Nanobody mutations against a phage tail assembly chaperone

The target is a phage tail assembly chaperone from the Bacillus subtilis group.

Target sequence: MAVRKIEIKKSYEEVEIGDSIYKIPFDDDSLKKYESFSKEYYAAVKKLEKVNVNNASDKQLEQLELENERLTKQAIEMFLGEGTYSHIYEQAGRSVFVVAEIVFSLLEVVEEKFQDFQNRGKKYYTK

Starting nanobody, numbered sequentially along the chain: QVQLVESGGGLVQPGRSLRLSCAASGYLLGAGSKAWYRQAPGKQRELVASITSSGSTNYADSVKGRFTISRDNGKNTVYLQMNSLKPEDTAVYYCNVGKEEYWGQGTQVTVSS

All structures and effects described here are model predictions, and none has been tested by experiment.

The first design alters the binder by S54R. In CDR2, S54 hydrogen-bonds to target E108 through both backbone and side chain. The predicted grip on the target stays about as it was. The arginine forms salt bridges with target E108 and E112 and lies against S105 and V109. Its charge suits this acidic patch, but the gain may only offset the lost serine bonds. The starting design remains the parent.

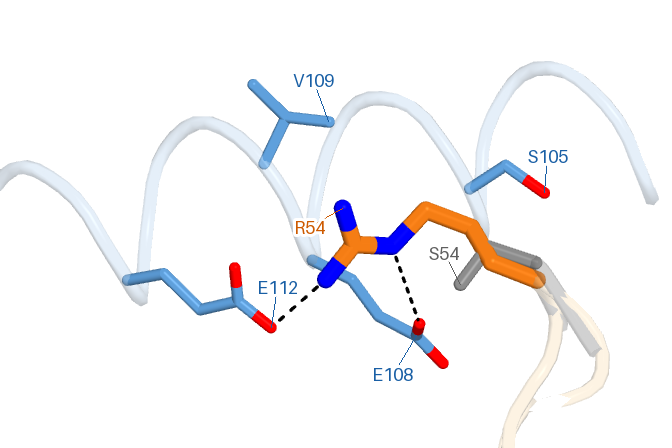
S54R beside target S105, E108, V109 and E112, with the old side chain gray, the new one orange and target residues blue. Each close-up shows one of several predicted models, with close polar atoms joined by dashes; only those that persist from model to model count as bonds in the text.

L29I/G32F changes two CDR1 residues. L29 rests against target V45, N68 and F97, with a backbone hydrogen bond to E49, while G32 only grazes F104. Of the two, parent and variant, the parent is the better predicted binder, and it is retained. The variant cannot be placed reliably on the target. Either the reshaped side chain at 29 or the added ring at 32 could be responsible.

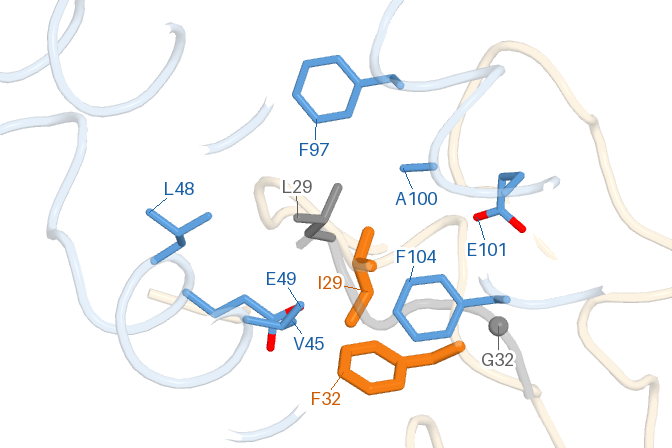
L29I/G32F laid onto the parent's pose, near target V45, E49, F97 and F104.

A31P replaces a CDR1 alanine that lightly brushes target E101. What it does, in the model, is reduce binding, and no dependable pose emerges. Proline restricts the backbone and removes an amide hydrogen, which the loop in this parent may tolerate poorly. The mutation is set aside.

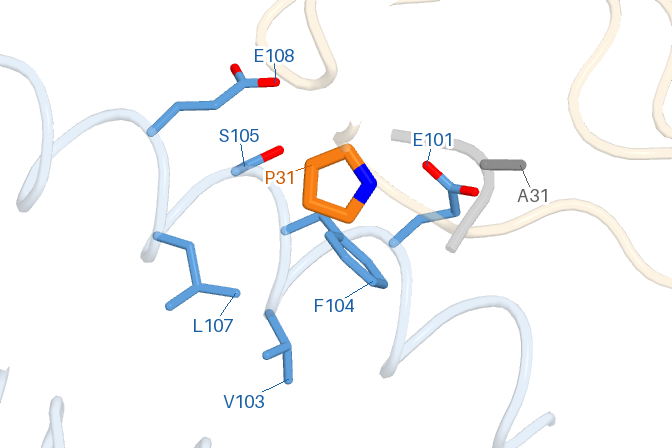
A31P laid onto the parent's pose, near target E101, F104, S105 and E108.

S54F puts an aromatic ring in place of the serine bonded to target E108. In short, binding is likely to be worse, and the parent stands. The variant's position on the target is uncertain. Unlike serine or arginine, a phenylalanine side chain cannot donate a hydrogen bond to a glutamate, which plausibly makes it a poor match here.

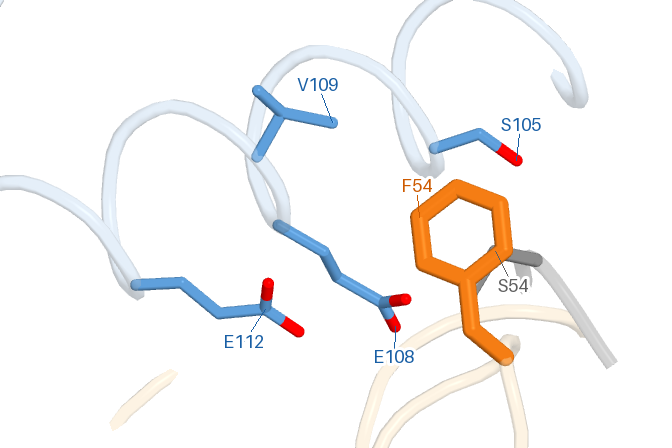
S54F with target S105, E108, V109 and E112.

K99R exchanges one positive residue for another in CDR3, where K99 forms a salt bridge with target E111. Modelling suggests essentially unchanged binding. The arginine gives up E111 to lie against target Y42 and hydrogen-bond to it, apparently an even trade. The parent keeps its lysine.

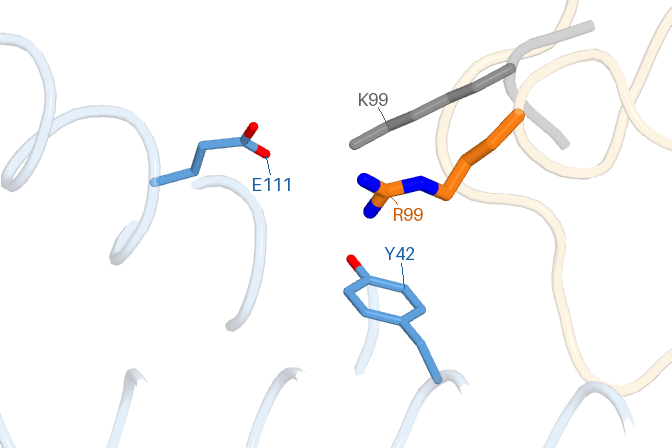
K99R with target Y42 and E111.

L29V shortens the CDR1 side chain that touches target V45, N68 and F97. In the prediction, the variant looks like a better binder than the parent. V29 keeps the backbone bond to target E49 and sits against V45, L48 and E49. The smaller hydrophobic group probably fits more comfortably against this helix. L29V is carried forward.

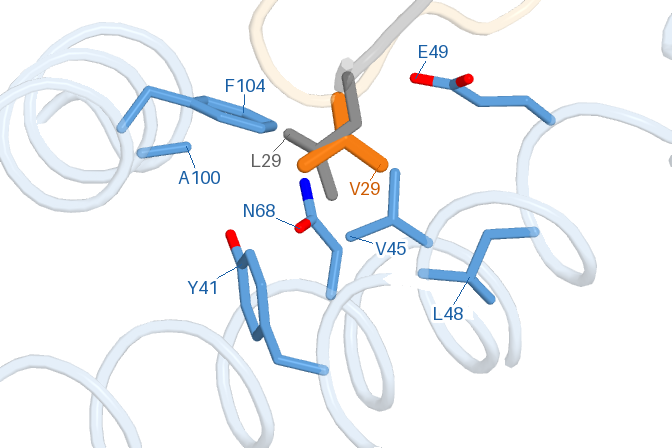
L29V among target V45, L48, E49 and N68.

The binder is next altered by G98R, at a CDR3 glycine with no lasting contact with the target. Its predicted grip tightens. R98 forms a salt bridge with target E49 and lies along F104, and the backbone of binder G32 gains a hydrogen bond to target E101. The binder's own E101 loses a salt bridge with target K46 and comes close to the like charge of E49. These costs seem to be outweighed by a side chain that offers both a positive tip for the acid and a long stem for the ring. This design becomes the parent.

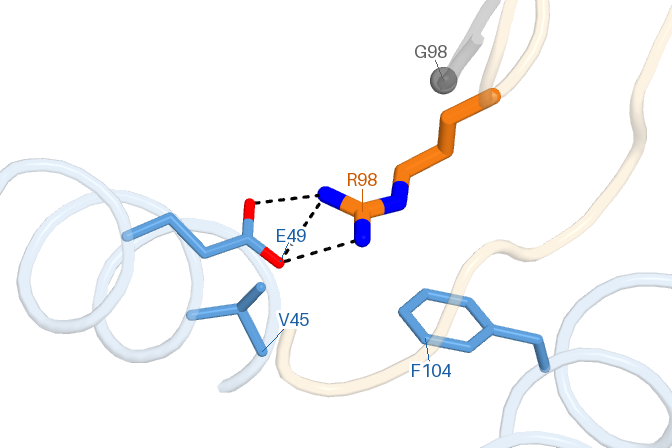
G98R with target V45, E49 and F104.

T52L replaces a CDR2 threonine that scarcely reaches target E108. Between parent and variant, the prediction favors the variant. L52 settles against E108, and binder Y27 gains contact with target V53. A glutamate has nonpolar carbons behind its charged tip, and the longer leucine probably covers them better. T52L joins L29V and G98R in the parent.

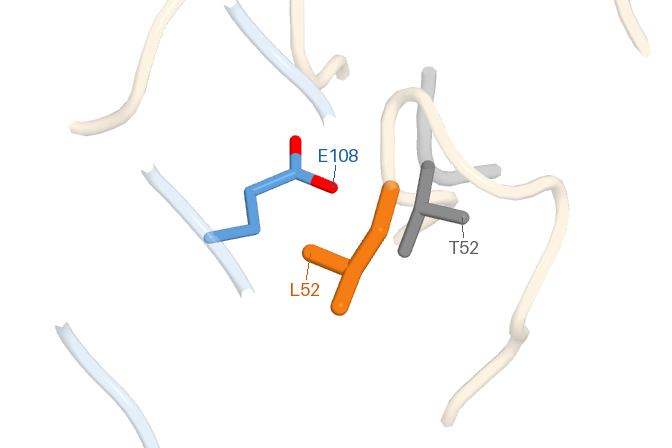
T52L beside target E108.

Y102V removes a CDR3 tyrosine that lies against target E49 and hydrogen-bonds to it. Its computed effect is to reduce binding sharply. Valine makes no persistent contact, presumably because it has neither the ring's reach nor its hydroxyl. Binder E101 no longer sits near the like charge of target E49, but any relief is evidently insufficient. The tyrosine stays.

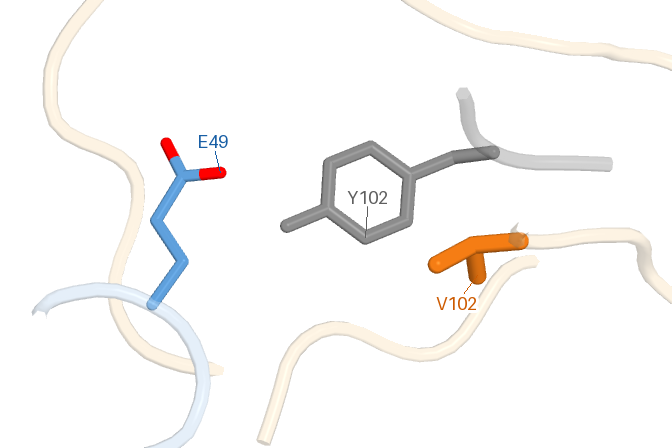
Y102V beside target E49.

G30M adds a side chain to a CDR1 glycine that skims target E49, F97, A100, E101 and F104. The likely result is worse binding, so the parent is unchanged. M30 only grazes target E101, and the loop's contacts shift. Binder S25 and Y27 gain backbone bonds to target V53 and V51, and binder L28 meets N68, but V29 loses target V45 and L48, and V2 loses E49. Glycine probably lets the loop lie close where methionine has no room.

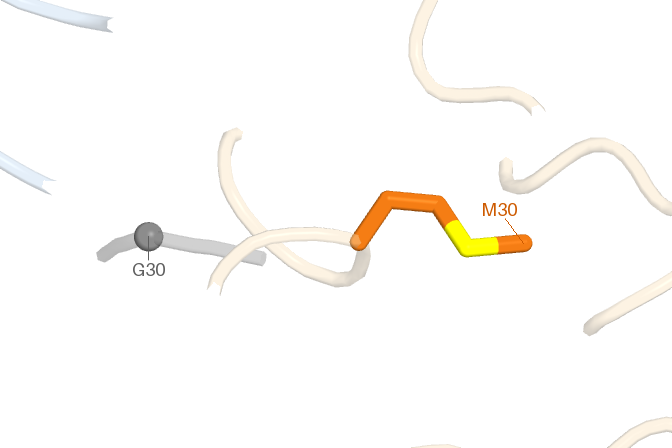
G30M, with the parent laid onto the new pose and no target residue near enough to draw.

Y27H changes a CDR1 tyrosine that contacts target V53, L64, E65 and N68 and hydrogen-bonds to the last two. Modelling suggests much poorer binding. H27 touches only target L48. Although binder S53 gains a hydrogen bond to target E101, the backbones of A31 and G32 lose theirs, and V29 loses target N68. The smaller ring seems unable to fill the tyrosine's site and steady the loop. The parent is kept.

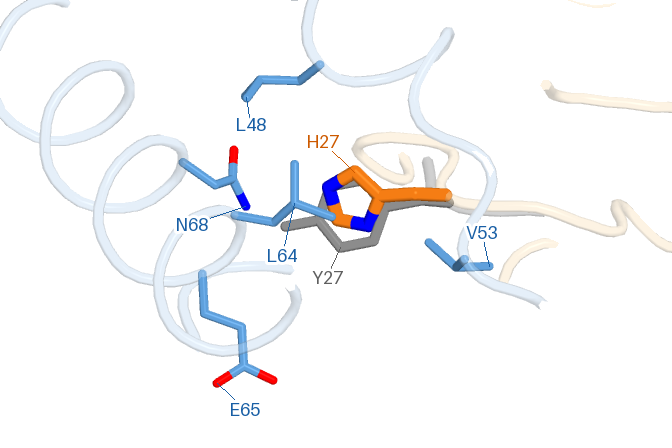
Y27H among target L48, V53, L64, E65 and N68.

Y27L/G30S replaces the same tyrosine together with the glycine that skims the surface around target F97 and A100. The variant looks, by prediction, like a far worse binder and is dropped. L27 reaches only target L48, and S30 just brushes target E101. Binder L28 and A31 pick up contacts, but V29 loses target V45, L48 and its backbone bond to E49. The damage resembles that seen with single mutations at both positions and cannot be assigned to either alone.

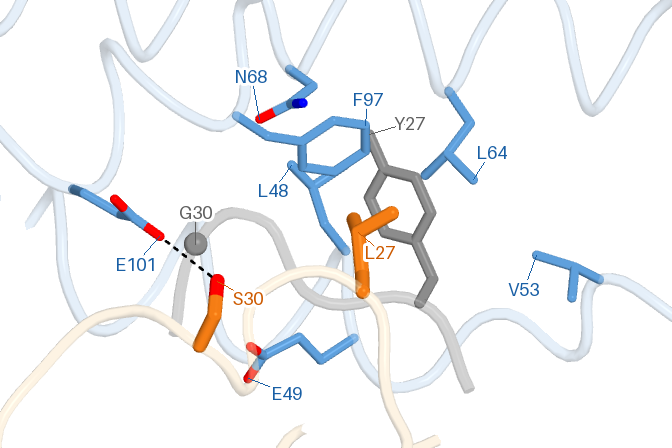
Y27L/G30S with target L48, E49, V53, L64, N68 and E101.

S53H alters a CDR2 serine that touches target F104 and S105 and bonds to E108 through backbone and side chain. The predicted grip is greatly loosened. H53 contacts target E101, I102 and S105, hydrogen-bonding to S105, but both bonds to E108 are gone. In CDR1, Y27 loses target E65 and G32 loses its bond to target E101. The bulkier ring probably displaces CDR2 from a position that depends on a small polar residue. Serine is retained.

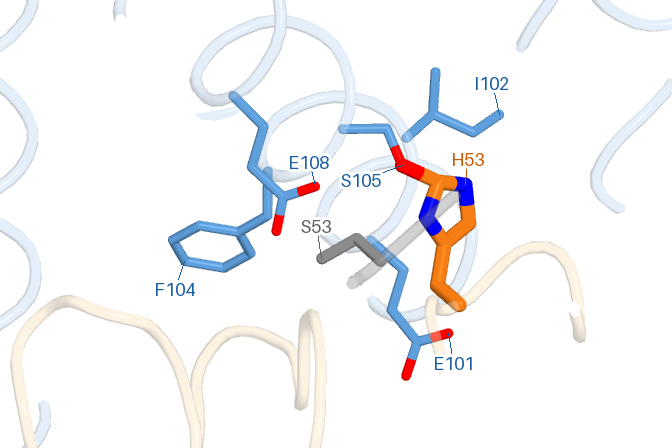
S53H with target E101, I102, F104, S105 and E108.

G32P replaces the CDR1 glycine whose backbone hydrogen-bonds to target E101. Of the two, the parent is predicted to bind far better, and it stays. P32 has no stable contact, and neighboring A31 also loses its backbone bond to target E101, though it now leans against that residue. Binder R98 and E101 gain contacts with target Y42 and K46, while S53 loses S105. Proline has no amide hydrogen to offer a glutamate, and its rigidity may also distort the loop.

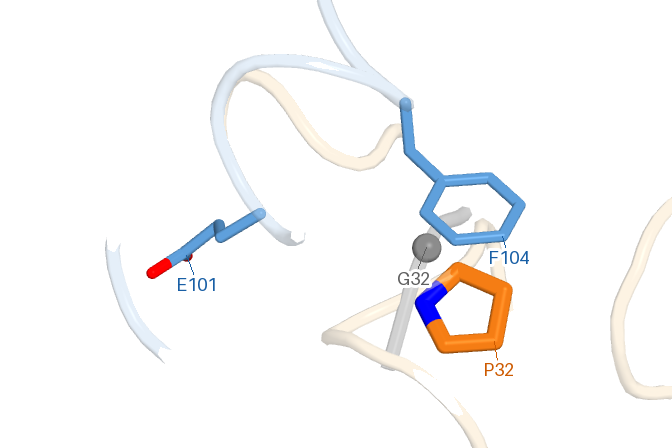
G32P near target E101 and F104.

A31P/S54R changes one residue each in CDR1 and CDR2. In the current parent, the A31 backbone bonds to target E101 and the S54 backbone to target E108. What the pair does, in the model, is boost binding. P31 nestles against target F97 and E101. R54 forms salt bridges with target E108 and E112 and backbone bonds to S105 and E108. Binder S53 and framework N73 gain hydrogen bonds to target E101, while V2 loses E49.

On the starting design, A31P alone is unfavorable and S54R alone is neutral. The intervening mutations may have seated the loops so that these residues now fit, or the two may cooperate. Neither is tried alone on this parent, so the credit belongs to the pair, and both are carried forward.

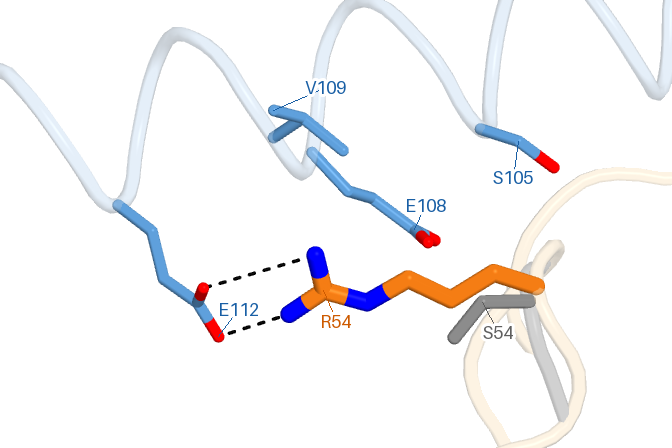
The S54R mutation of A31P/S54R, with target S105, E108, V109 and E112.

Y27D places an acid where the tyrosine now rests against target V53, L64 and N68, with a hydrogen bond to N68. In brief, much worse binding is expected, and the parent stands. No trustworthy pose is found. Aspartate lacks the ring's nonpolar surface and would bring negative charge near target E49 and E65, both plausible penalties.

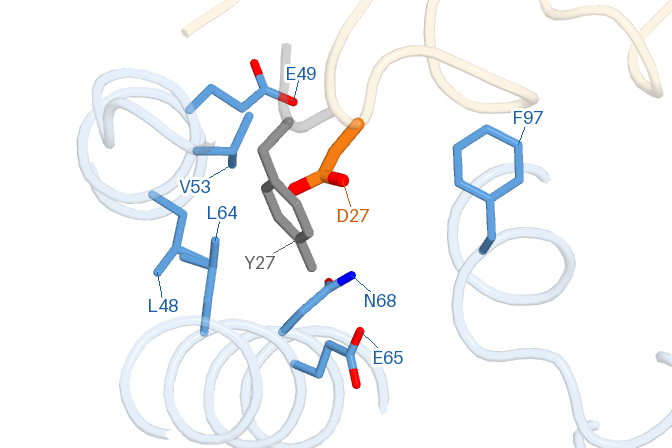
Y27D laid onto the parent's pose, near target E49, V53, L64, E65 and N68.

Y27H is tried again, now on the parent carrying P31 and R54, where the tyrosine spans target V53, L64 and N68. Modelling suggests poorer binding. H27 contacts target E49, V53 and L64 but lacks the bond to N68, and binder K99 loses its salt bridge with target E111. The penalty is milder than before, perhaps because histidine holds more of the site, but tyrosine is still preferred and is kept.

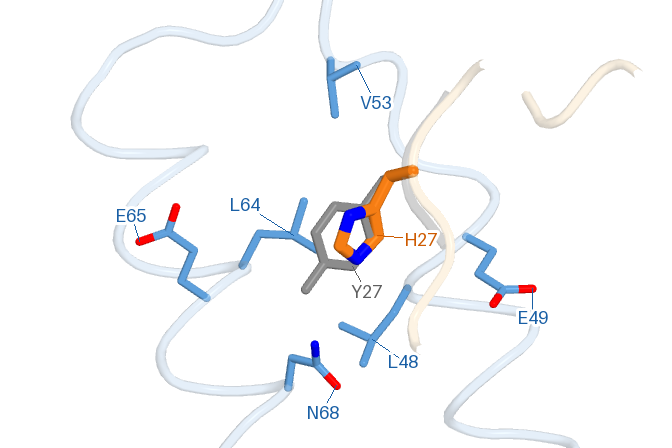
Y27H in the later parent, with target E49, V53, L64 and N68.

G26A adds a methyl group to a CDR1 glycine that only just meets target V53. The variant looks like a far worse binder in the model and is not adopted. A26 makes no consistent contact, while binder Y27 and L28 gain contact with target E49 and S53 gains a backbone bond to S105. These contacts do not explain the drop. The loop may need a backbone conformation that glycine adopts most easily.

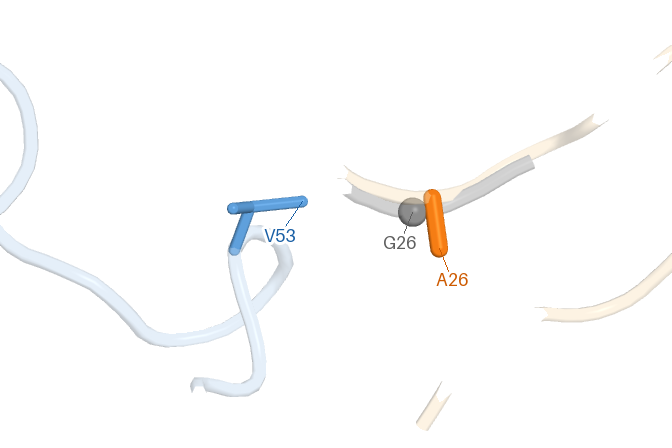
G26A near target V53.

L28D alters a CDR1 leucine in only glancing contact with target E49 and F97. The predicted grip is much loosened, and the parent is retained. The model cannot settle on a placement for the variant. Repulsion from target E49 is one possible cause, and the loss of a hydrophobic side chain supporting the loop is another.

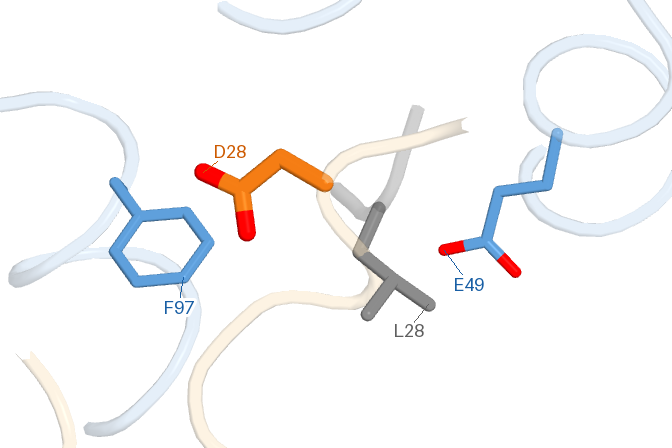
L28D laid onto the parent's pose, near target E49 and F97.

The best design overall carries L29V/A31P/T52L/S54R/G98R. It is predicted to bind far better than the starting nanobody, and its interface is modelled with confidence.

Final sequence: QVQLVESGGGLVQPGRSLRLSCAASGYLVGPGSKAWYRQAPGKQRELVASILSRGSTNYADSVKGRFTISRDNGKNTVYLQMNSLKPEDTAVYYCNVRKEEYWGQGTQVTVSS

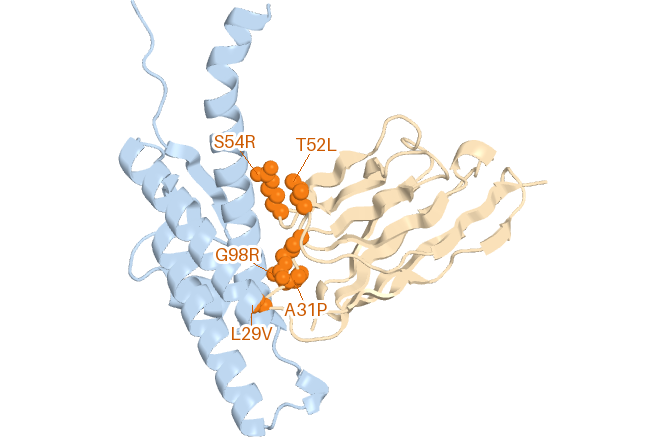
The final complex, with the target pale blue, the binder pale orange and side chains that differ from the start shown as orange spheres.

The predictions favor a binder that fits CDR1 closely to the target's nonpolar patches and meets the surrounding glutamates with positive charges and hydrogen-bond donors. In CDR1, position 27 does best with tyrosine, covering target V53 and L64 and bonding to N68. Position 29 suits a compact valine against target V45 and L48. Proline at 31 fits against target F97, though it is favored only alongside R54 in the improved parent.

In CDR2, the predictions favor leucine at 52 and a small serine at 53, both against target E108, with R54 reaching E108 and E112 as part of that pair. In CDR3, R98 and Y102 together hold target E49, while lysine and arginine serve about equally at 99. Target E101 is met by the binder's G32 backbone, S53 and framework R71 and N73.

The predictions disfavor replacing the glycines at binder positions 26, 30 and 32, putting acids at 27 or 28, introducing rings at 53 or 54, and shrinking either interface tyrosine. Even residues that hardly touch the target, such as binder G26 and L28, can matter greatly to predicted binding.